The surface covered by this nanobody combines helix, strand and loop, with exposed hydrophobic side chains lying among charged ones. It belongs to an LRAT domain-containing protein from Syntrophomonadaceae.

Target sequence: MADEVVSASFGDIIGVYRGPTKHYGVYINDHSVVHYAPYIDEFEKYHYIRETTLDRFLHGKTGYFICIFPETNENEPIDVLAAPFRSLTSLIDRLKLLELIRQSPYYRIYSPRQTAQRALSKVGEREYSPSISNCEHFVVWCKTGITETSKVKCLLGLLPNVPAVLSIN

Starting nanobody sequence: DVQLVESGGGVVQPGGSLRLSCVASGYTVSDFTLGWYRQAPGKEREKVAHIFLEGFTTYADSAKGRFTISRDESKNTVYLQMNSLRPEDTAAYYCRADPPRYPRLYWGQGTLVTVSS

A model of the two together, with the target as the first chain:
Amino acid sequence: MADEVVSASFGDIIGVYRGPTKHYGVYINDHSVVHYAPYIDEFEKYHYIRETTLDRFLHGKTGYFICIFPETNENEPIDVLAAPFRSLTSLIDRLKLLELIRQSPYYRIYSPRQTAQRALSKVGEREYSPSISNCEHFVVWCKTGITETSKVKCLLGLLPNVPAVLSIN
Amino acid sequence: DVQLVESGGGVVQPGGSLRLSCVASGYTVSDFTLGWYRQAPGKEREKVAHIFLEGFTTYADSAKGRFTISRDESKNTVYLQMNSLRPEDTAAYYCRADPPRYPRLYWGQGTLVTVSS
């Protein structure tokens, strides 16, 4: 188990490298990943939040990563001391995460079901301006409700990313 | 080639009900994210409801509690049951199919719903 291949679970935030940048989505199952992505029509100038297969999310890559968010307890907005998060991040990064969350009123970690429901509720929306950060804002909002650009980027930069691969059937 | 044909639109009084149907050909309705959108005169097309591969459903705030999306795989059809209709629901209603395996959207031709006293 310690050296086994890891696969995403329902409600996980996942990512894949697209050259020098990362692309993110909300994992439902291997047939359903919700992400901010273009579709092929005449222009590809609009990006929509869509449900696609994991294979299409990967866009030819053989692996992806799972973003590990700190758990919350009943009385605190974030618990960076909980395993496995504690074992996956440095003390300095955990302290930076605590400060970022302290500065983020109403921060929470939504349950896997709540995260998925938030993601699916946005399918078909295109009010987001096309930009390289649209997928980041989407997944962070789904999982935490944070919307401020600097906090979204800082959060994603501090979270541990666990390598994962496609499930074999 | 995928085709979507809507039906069931018409004229109804406020508080009435209508059931819209969207019959699909060229694919199986359980293989697509399916939805209903609507467009009132002078407005942009807006989401009304979606049904996803796993059967999870979502609704626009304006439709919650009044509209129900469903599908019948044996008839290759997706439905929108609209209850407690209001004049603000007057629009052309469109069926939308979004296949998760492909980067392509499909739209029906639309069916008109008019809610007037």
């Amino acid at each position: 188990m310690a050296d086994e291949v890891v696969s995403a679970s329902f409600g996980d935030i996942i990512g894949v490298y697209r050259g020098p940048t990362k692309h993110y989505g909300v994992y439902i199952n291997d047939h359903s990943v919700v992400h901010y992505a273009p579709y092929i029509d005449e222009f590809e100038k609009y990006h929509y939040i869509r449900e696609t297969t994991l294979d299409r999310f990967l866009h030819g890559k053989t692996g992806y990563f799972i973003c590990i968010f700190p758990e919350t307890n009943e009385n605190e907005p974030i618990d960076v001391l909980a395993a496995p998060f504690r074992s996956l991040t440095s003390l300095i990064d955990r302290l930076k995460l605590l400060e970022l969350i302290r500065q983020s009123p109403y921060y929470r970690i939504y349950s896997p079901r709540q995260t998925a429901q938030r993601a699916l509720s946005k399918v078909g929306e295109r009010e987001y301006s096309p930009s390289i950060s649209n997928c980041e804002h989407f997944v962070v909002w789904c999982k935490t409700g944070i919307t401020e650009t600097s906090k979204v980027k800082c959060l994603l930069g501090l979270l541990p990313n666990v390598p994962a691969v496609l499930s074999i059937n | 080639d995928v085709q979507l044909v809507e039906s069931g639109g018409g004229v109804v009084q406020p508080g009435g009900s209508l059931r819209l149907s969207c019959v699909a050909s060229g694919y199986t309705v359980s293989d697509f994210t399916l939805g209903w959108y609507r467009q009132a005169p002078g407005k942009e097309r807006e989401k009304v409801a979606h049904i996803f591969l796993e059967g999870f459903t979502t609704y626009a705030d304006s439709a919650k509690g009044r509209f129900t999306i469903s599908r019948d795989e044996s008839k290759n059809t997706v439905y929108l049951q609209m209850n407690s209709l209001r004049p603000e629901d007057t629009a052309a209603y469109y069926c939308r199919a979004d296949p998760p395996r492909y980067p392509r959207l499909y739209w029906g031709q639309g069916t008109l719903v008019t809610v007037s006293s």

Residues are numbered sequentially along each chain, not by an antibody convention. All structures and outcomes here come from computed predictions rather than measurements. Each trial edits the reference, meaning the best design so far.

## Trial 1: R101D and L105V

Both edits fall in the binder's CDR3, where R101 rests against target T53 and L105 against target Y39. If they are introduced, the predicted verdict for binding is essentially no change, and the reference stays.

D101 only grazes target T53 and R56. V105 packs against target Y39 and D41 and forms a backbone hydrogen bond with I40, while binder P103 loses its packing on target I40 and R56. Gains and losses may cancel.

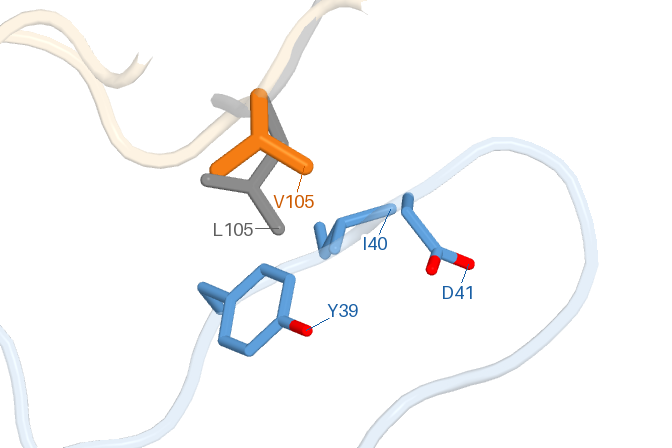
L105V beside target Y39, I40 and D41, with the old side chain gray, the new one orange and target residues blue. These views use one predicted model apiece and draw its polar contacts as dashes; the description keeps to bonds found in a majority of the models.

## Trial 2: E54D and L105Q

Binder E54, in CDR2, hydrogen-bonds to target N29 but lies near the like-charged target E51. L105 contacts target Y39. The computed verdict on E54D with L105Q is greatly reduced binding.

No reliable pose emerges. Aspartate keeps the negative charge with less reach, and glutamine puts a polar group against an aromatic ring; either could be responsible.

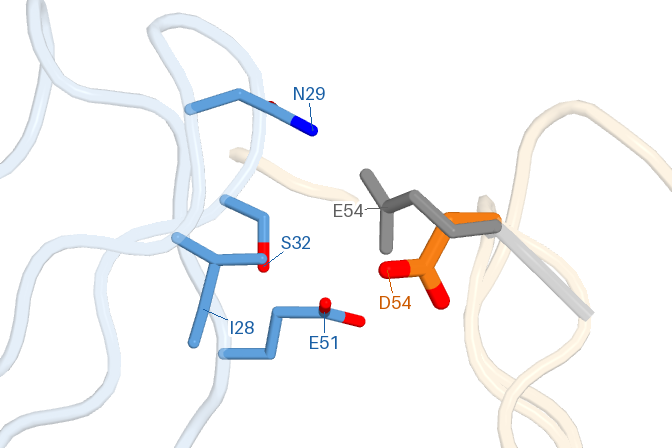
E54D overlaid on the reference pose, near target I28, N29 and E51.

## Trial 3: T33R and T58S

In CDR1, binder T33 hydrogen-bonds to target E51; in CDR2, T58 packs against target L120 and S121. Should T33R and T58S be adopted, the target is expected to be held far more weakly.

The variant cannot be placed with confidence. Arginine adds bulk and serine removes a methyl group, but this trial cannot separate their effects.

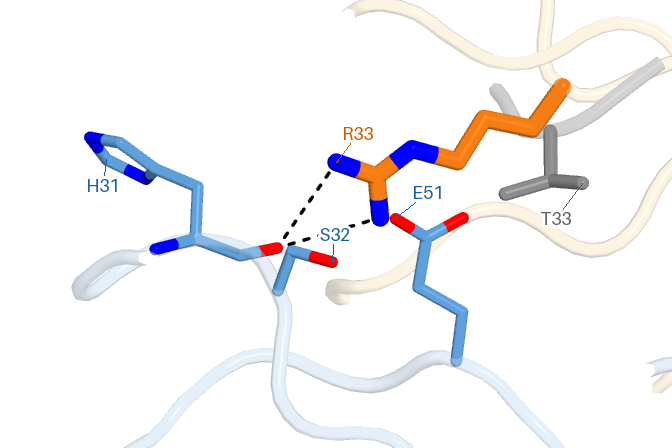
T33R with target H31, S32 and E51.

## Trial 4: E54L and R101D

These edits replace binder E54, which touches target N29 and sits near E51, and binder R101, which touches target T53. Versus the reference, the variant is predicted to be the stronger binder, and it becomes the new reference.

L54 brushes target I28 and N29, D101 brushes target T53 and R56, and binder L53 gains packing on target H31. Relief of the repulsion with target E51 is a plausible explanation, although neither edit is tested alone.

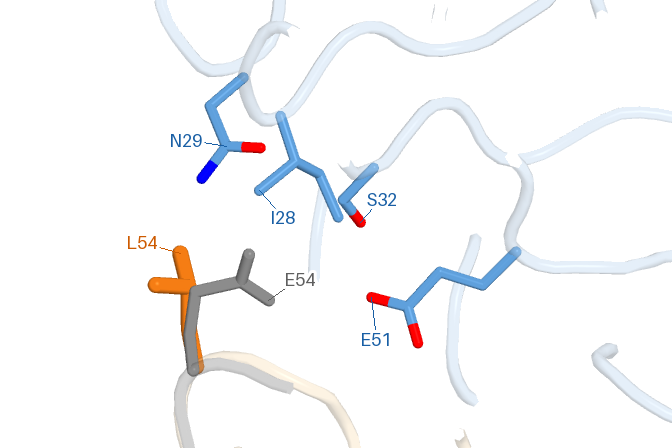
E54L among target I28, N29, S32 and E51.

## Trial 5: T33R

Binder T33, the hydrogen-bond partner of target E51, now changes by itself. If T33R is introduced, the modelled verdict for binding is severe impairment.

There is again no dependable pose. Arginine might seem a natural partner for glutamate, but it is probably too long for a space that threonine fits. This edit could account for trial 3, leaving the effect of T58S unknown.

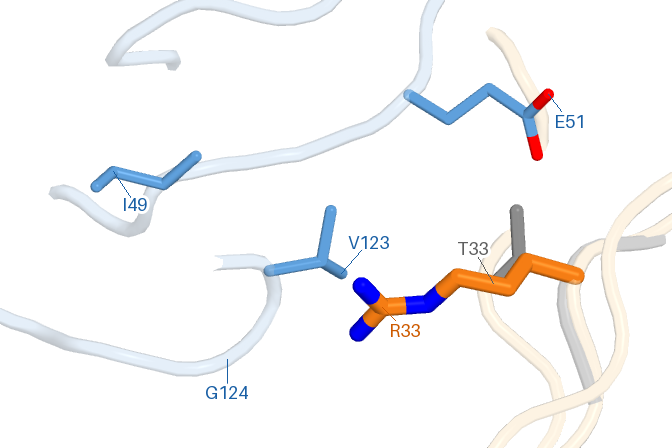
T33R superimposed on the reference pose, with target I49, E51, V123 and G124.

## Trial 6: L53W and D98F

Binder L53, in CDR2, packs on target H31 and E51, while D98, in CDR3, forms a salt bridge with target R50. The predicted verdict on L53W with D98F is sharply reduced binding.

The pose becomes uncertain. Phenylalanine cannot make the salt bridge, and tryptophan may crowd its neighbors, so the cause remains open.

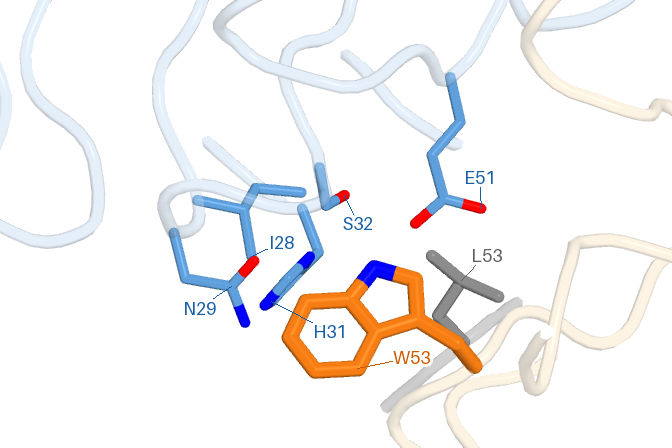
L53W set onto the reference pose, near target N29, H31 and E51.

## Trial 7: L53M and P103D

Binder L53 lies against target H31 and E51. P103, in CDR3, packs on target R56 and shares a backbone hydrogen bond with target I40. Should L53M and P103D be adopted, the target is predicted to be held more weakly.

M53 trades target H31 for S32 and still touches E51. D103 keeps the backbone bond and forms salt bridges with target R50 and R56. Binder F56 also gains packing on target Q117, and binder R96 a hydrogen bond to target Y48. These gains do not explain the decline; losing the H31 contact or proline's rigidity may outweigh them.

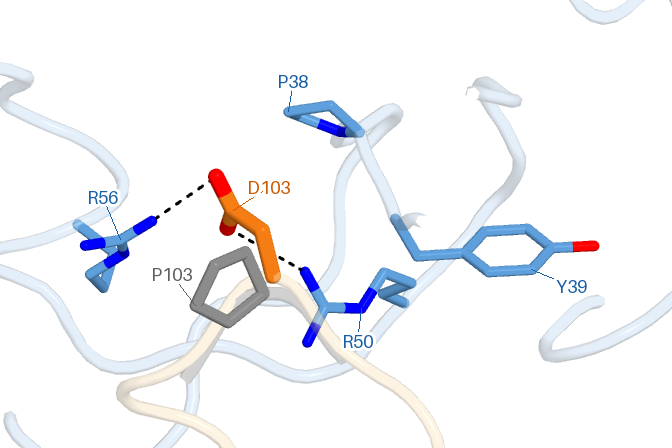
P103D with target P38, Y39, R50 and R56.

## Trial 8: F52Y

Binder F52, in CDR2, nestles against target E51, L120 and V123. Versus the reference, the F52Y variant is modelled as a much weaker binder.

No convincing pose is found. Tyrosine adds only a hydroxyl, which suggests that this largely hydrophobic site accommodates a polar ring tip poorly.

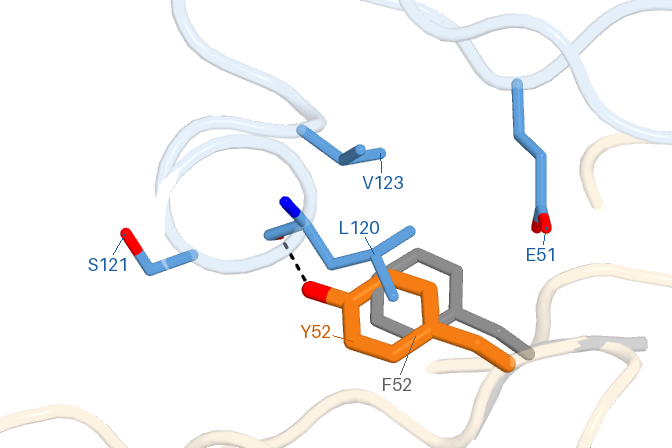
F52Y beside target E51, L120, S121 and V123.

## Trial 9: T58R

Binder T58 sits against L120 and S121 on a target helix. If T58R is introduced, the expected verdict for binding is major impairment.

The complex has no trustworthy arrangement. A long, charged side chain probably cannot fit where compact threonine meets the helix.

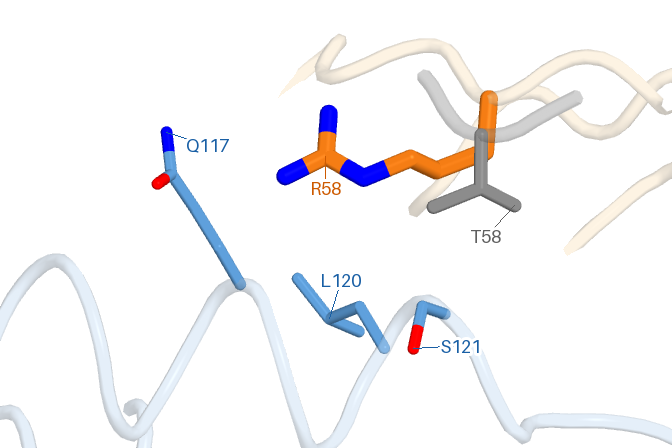
T58R near target Q117, L120 and S121.

## Trial 10: T58K

Lysine now replaces the same binder threonine, next to target L120 and S121. The computed verdict on T58K is much reduced binding.

This variant also lacks a reliable pose. Lysine is slimmer than arginine but shares its positive charge and much of its length, so either property could be the obstacle.

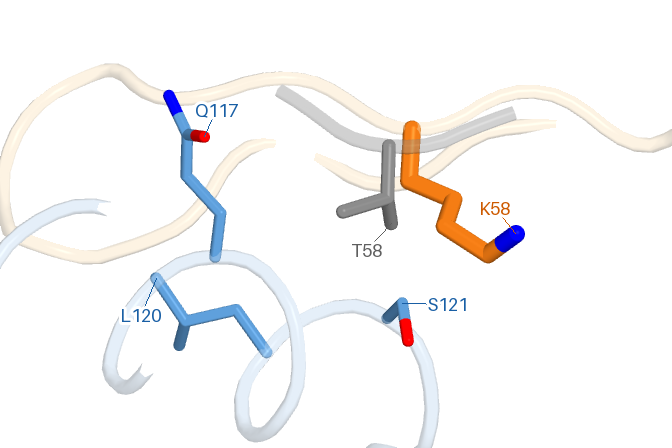
T58K near target Q117, L120 and S121.

## Trial 11: F32L

Binder F32, in CDR1, makes no consistent contact with the target. Should F32L be adopted, the target is predicted to be held more tightly, and the edit is carried into the reference.

L32 makes no consistent contact either, but binder R96 gains a hydrogen bond to target Y39. The effect is presumably indirect: a smaller side chain may let the neighboring CDR3 settle differently.

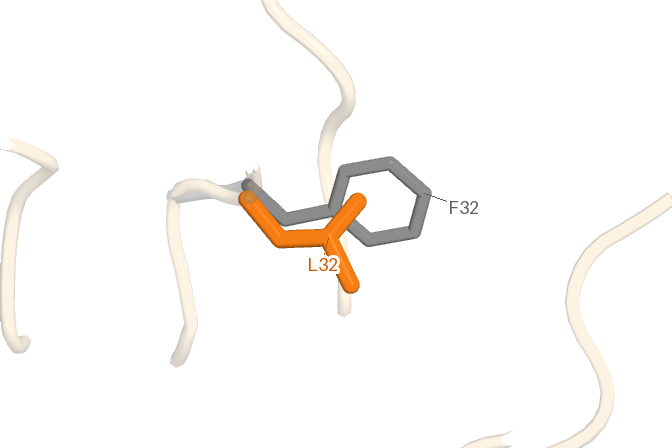
F32L, with no target residue close enough to be drawn.

## Trial 12: F52Y

The tyrosine edit is now made alongside L32, with binder F52 still packed on target E51, L120 and V123. Versus the reference, this variant is predicted to be far the weaker binder.

This time the contacts can be read. Y52 retains the packing and hydrogen-bonds to the backbone of target L120. However, binder K47 loses its hydrogen bonds to the backbone of target S121 and V123, and binder T57 loses its backbone bond to target Q117. Accommodating the hydroxyl seems to displace the surrounding contacts.

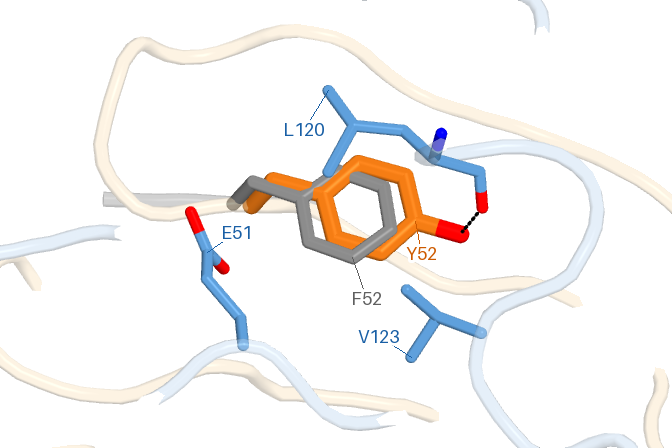
F52Y with target E51, L120 and V123.

## Trial 13: F52Y and R96Y

Binder F52 contacts target E51, L120 and V123, and R96, in CDR3, hydrogen-bonds to target Y39. If both become tyrosine, the modelled verdict for binding is severe impairment.

No pose is well supported. F52Y alone already carries a large predicted penalty, so all that can be said of R96Y is that it fails to compensate.

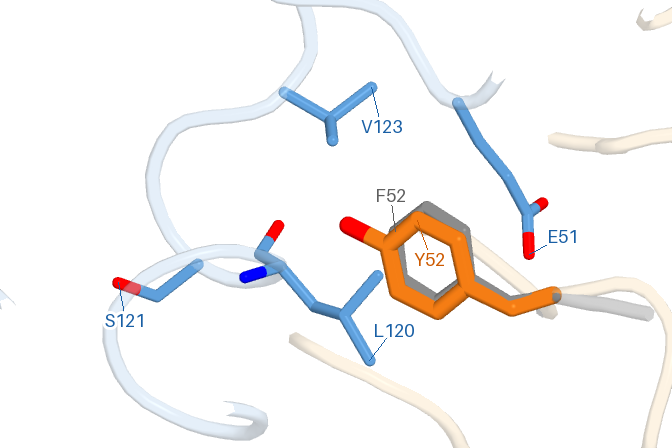
F52Y placed on the reference pose, beside target E51, L120, S121 and V123.

## Trial 14: P103I

Binder P103 packs on target I40 and R56 and makes a backbone hydrogen bond with I40. The predicted verdict on P103I is roughly unchanged binding, so proline stays.

I103 preserves that bond and packs on target P38, Y39 and I40. Binder R104 gains a hydrogen bond to the backbone of target E42, and binder L105 gains a backbone bond with target I40 and packing on D41. Binder R96 loses its bond to target Y39. The loop appears to exchange one set of contacts for a comparable one.

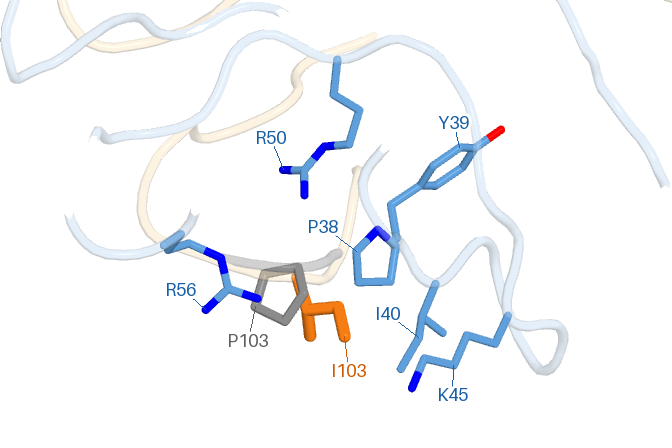
P103I among target P38, Y39, I40, R50 and R56.

## Trial 15: D98V and P99I

Binder D98 forms a salt bridge with target R50 and both packs on and hydrogen-bonds to target Y39. The backbone of binder P99 also bonds to target R50. Should D98V and P99I be adopted, the target is expected to be held much more weakly.

The binder has no well-defined placement. Valine removes the charge and isoleucine removes proline's constraint on the loop; either may matter.

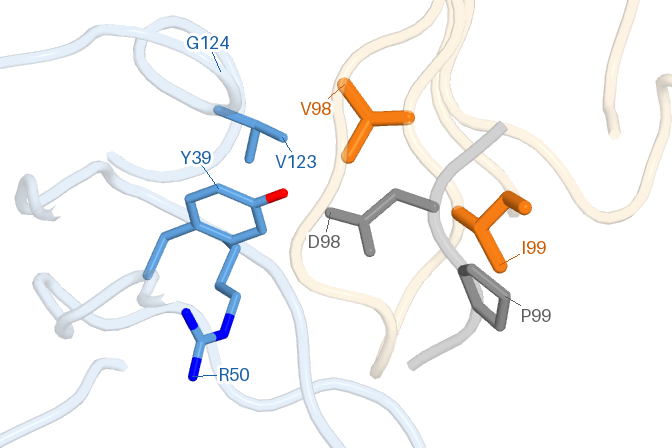
D98V and P99I with target Y39, R50, V123 and G124.

## Trial 16: L53W and D98Q

Binder L53 touches target H31 and E51, and D98 engages target Y39 and R50. Versus the reference, the L53W and D98Q variant is computed to be a far weaker binder.

No credible pose results. Glutamine can hydrogen-bond but cannot form a salt bridge. As in trial 6, however, the bulky tryptophan could equally be the cause.

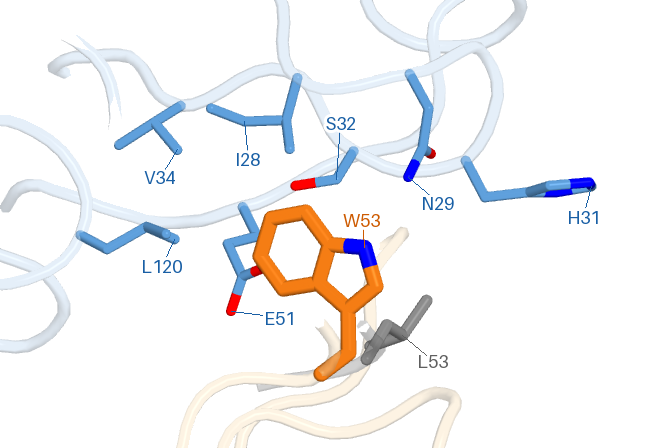
L53W near target H31, S32, V34 and E51.

## The resulting design

The best design is the reference established in trial 11, carrying F32L, E54L and R101D. Its interface is modelled with confidence, and it is predicted to bind far better than the starting nanobody.

Final sequence: DVQLVESGGGVVQPGGSLRLSCVASGYTVSDLTLGWYRQAPGKEREKVAHIFLLGFTTYADSAKGRFTISRDESKNTVYLQMNSLRPEDTAAYYCRADPPDYPRLYWGQGTLVTVSS

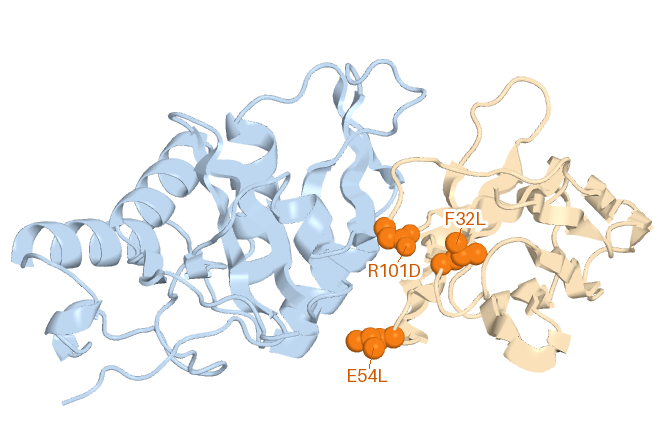
The whole final complex, with the target pale blue, the binder pale orange and side chains that differ from the start as orange spheres.

## What the target favors

Around target L120, S121 and V123, the predictions favor close packing by phenylalanine at binder position 52 and compact threonine at 58. Binder H50 and F56 add packing, while K47 and T57 supply hydrogen bonds. Tyrosine at 52 and arginine or lysine at 58 are best avoided.

Near target E51, they favor threonine over arginine at binder position 33. The preferred designs have leucines at 53 and 54, against target H31 and I28, although that evidence comes from paired edits. Away from direct contact, leucine is favored over phenylalanine at 32.

CDR3 carries the remaining interface: D98 pairs with target R50, R104 with target D41, and R96 and L105 meet target Y39, while backbone bonds reach target I40, R50 and T53. Keeping D98 is prudent, though it is never changed alone, and position 103 accepts proline or isoleucine. Overall, the predictions favor preserving this fit over adding a hydrogen bond or salt bridge that disturbs it.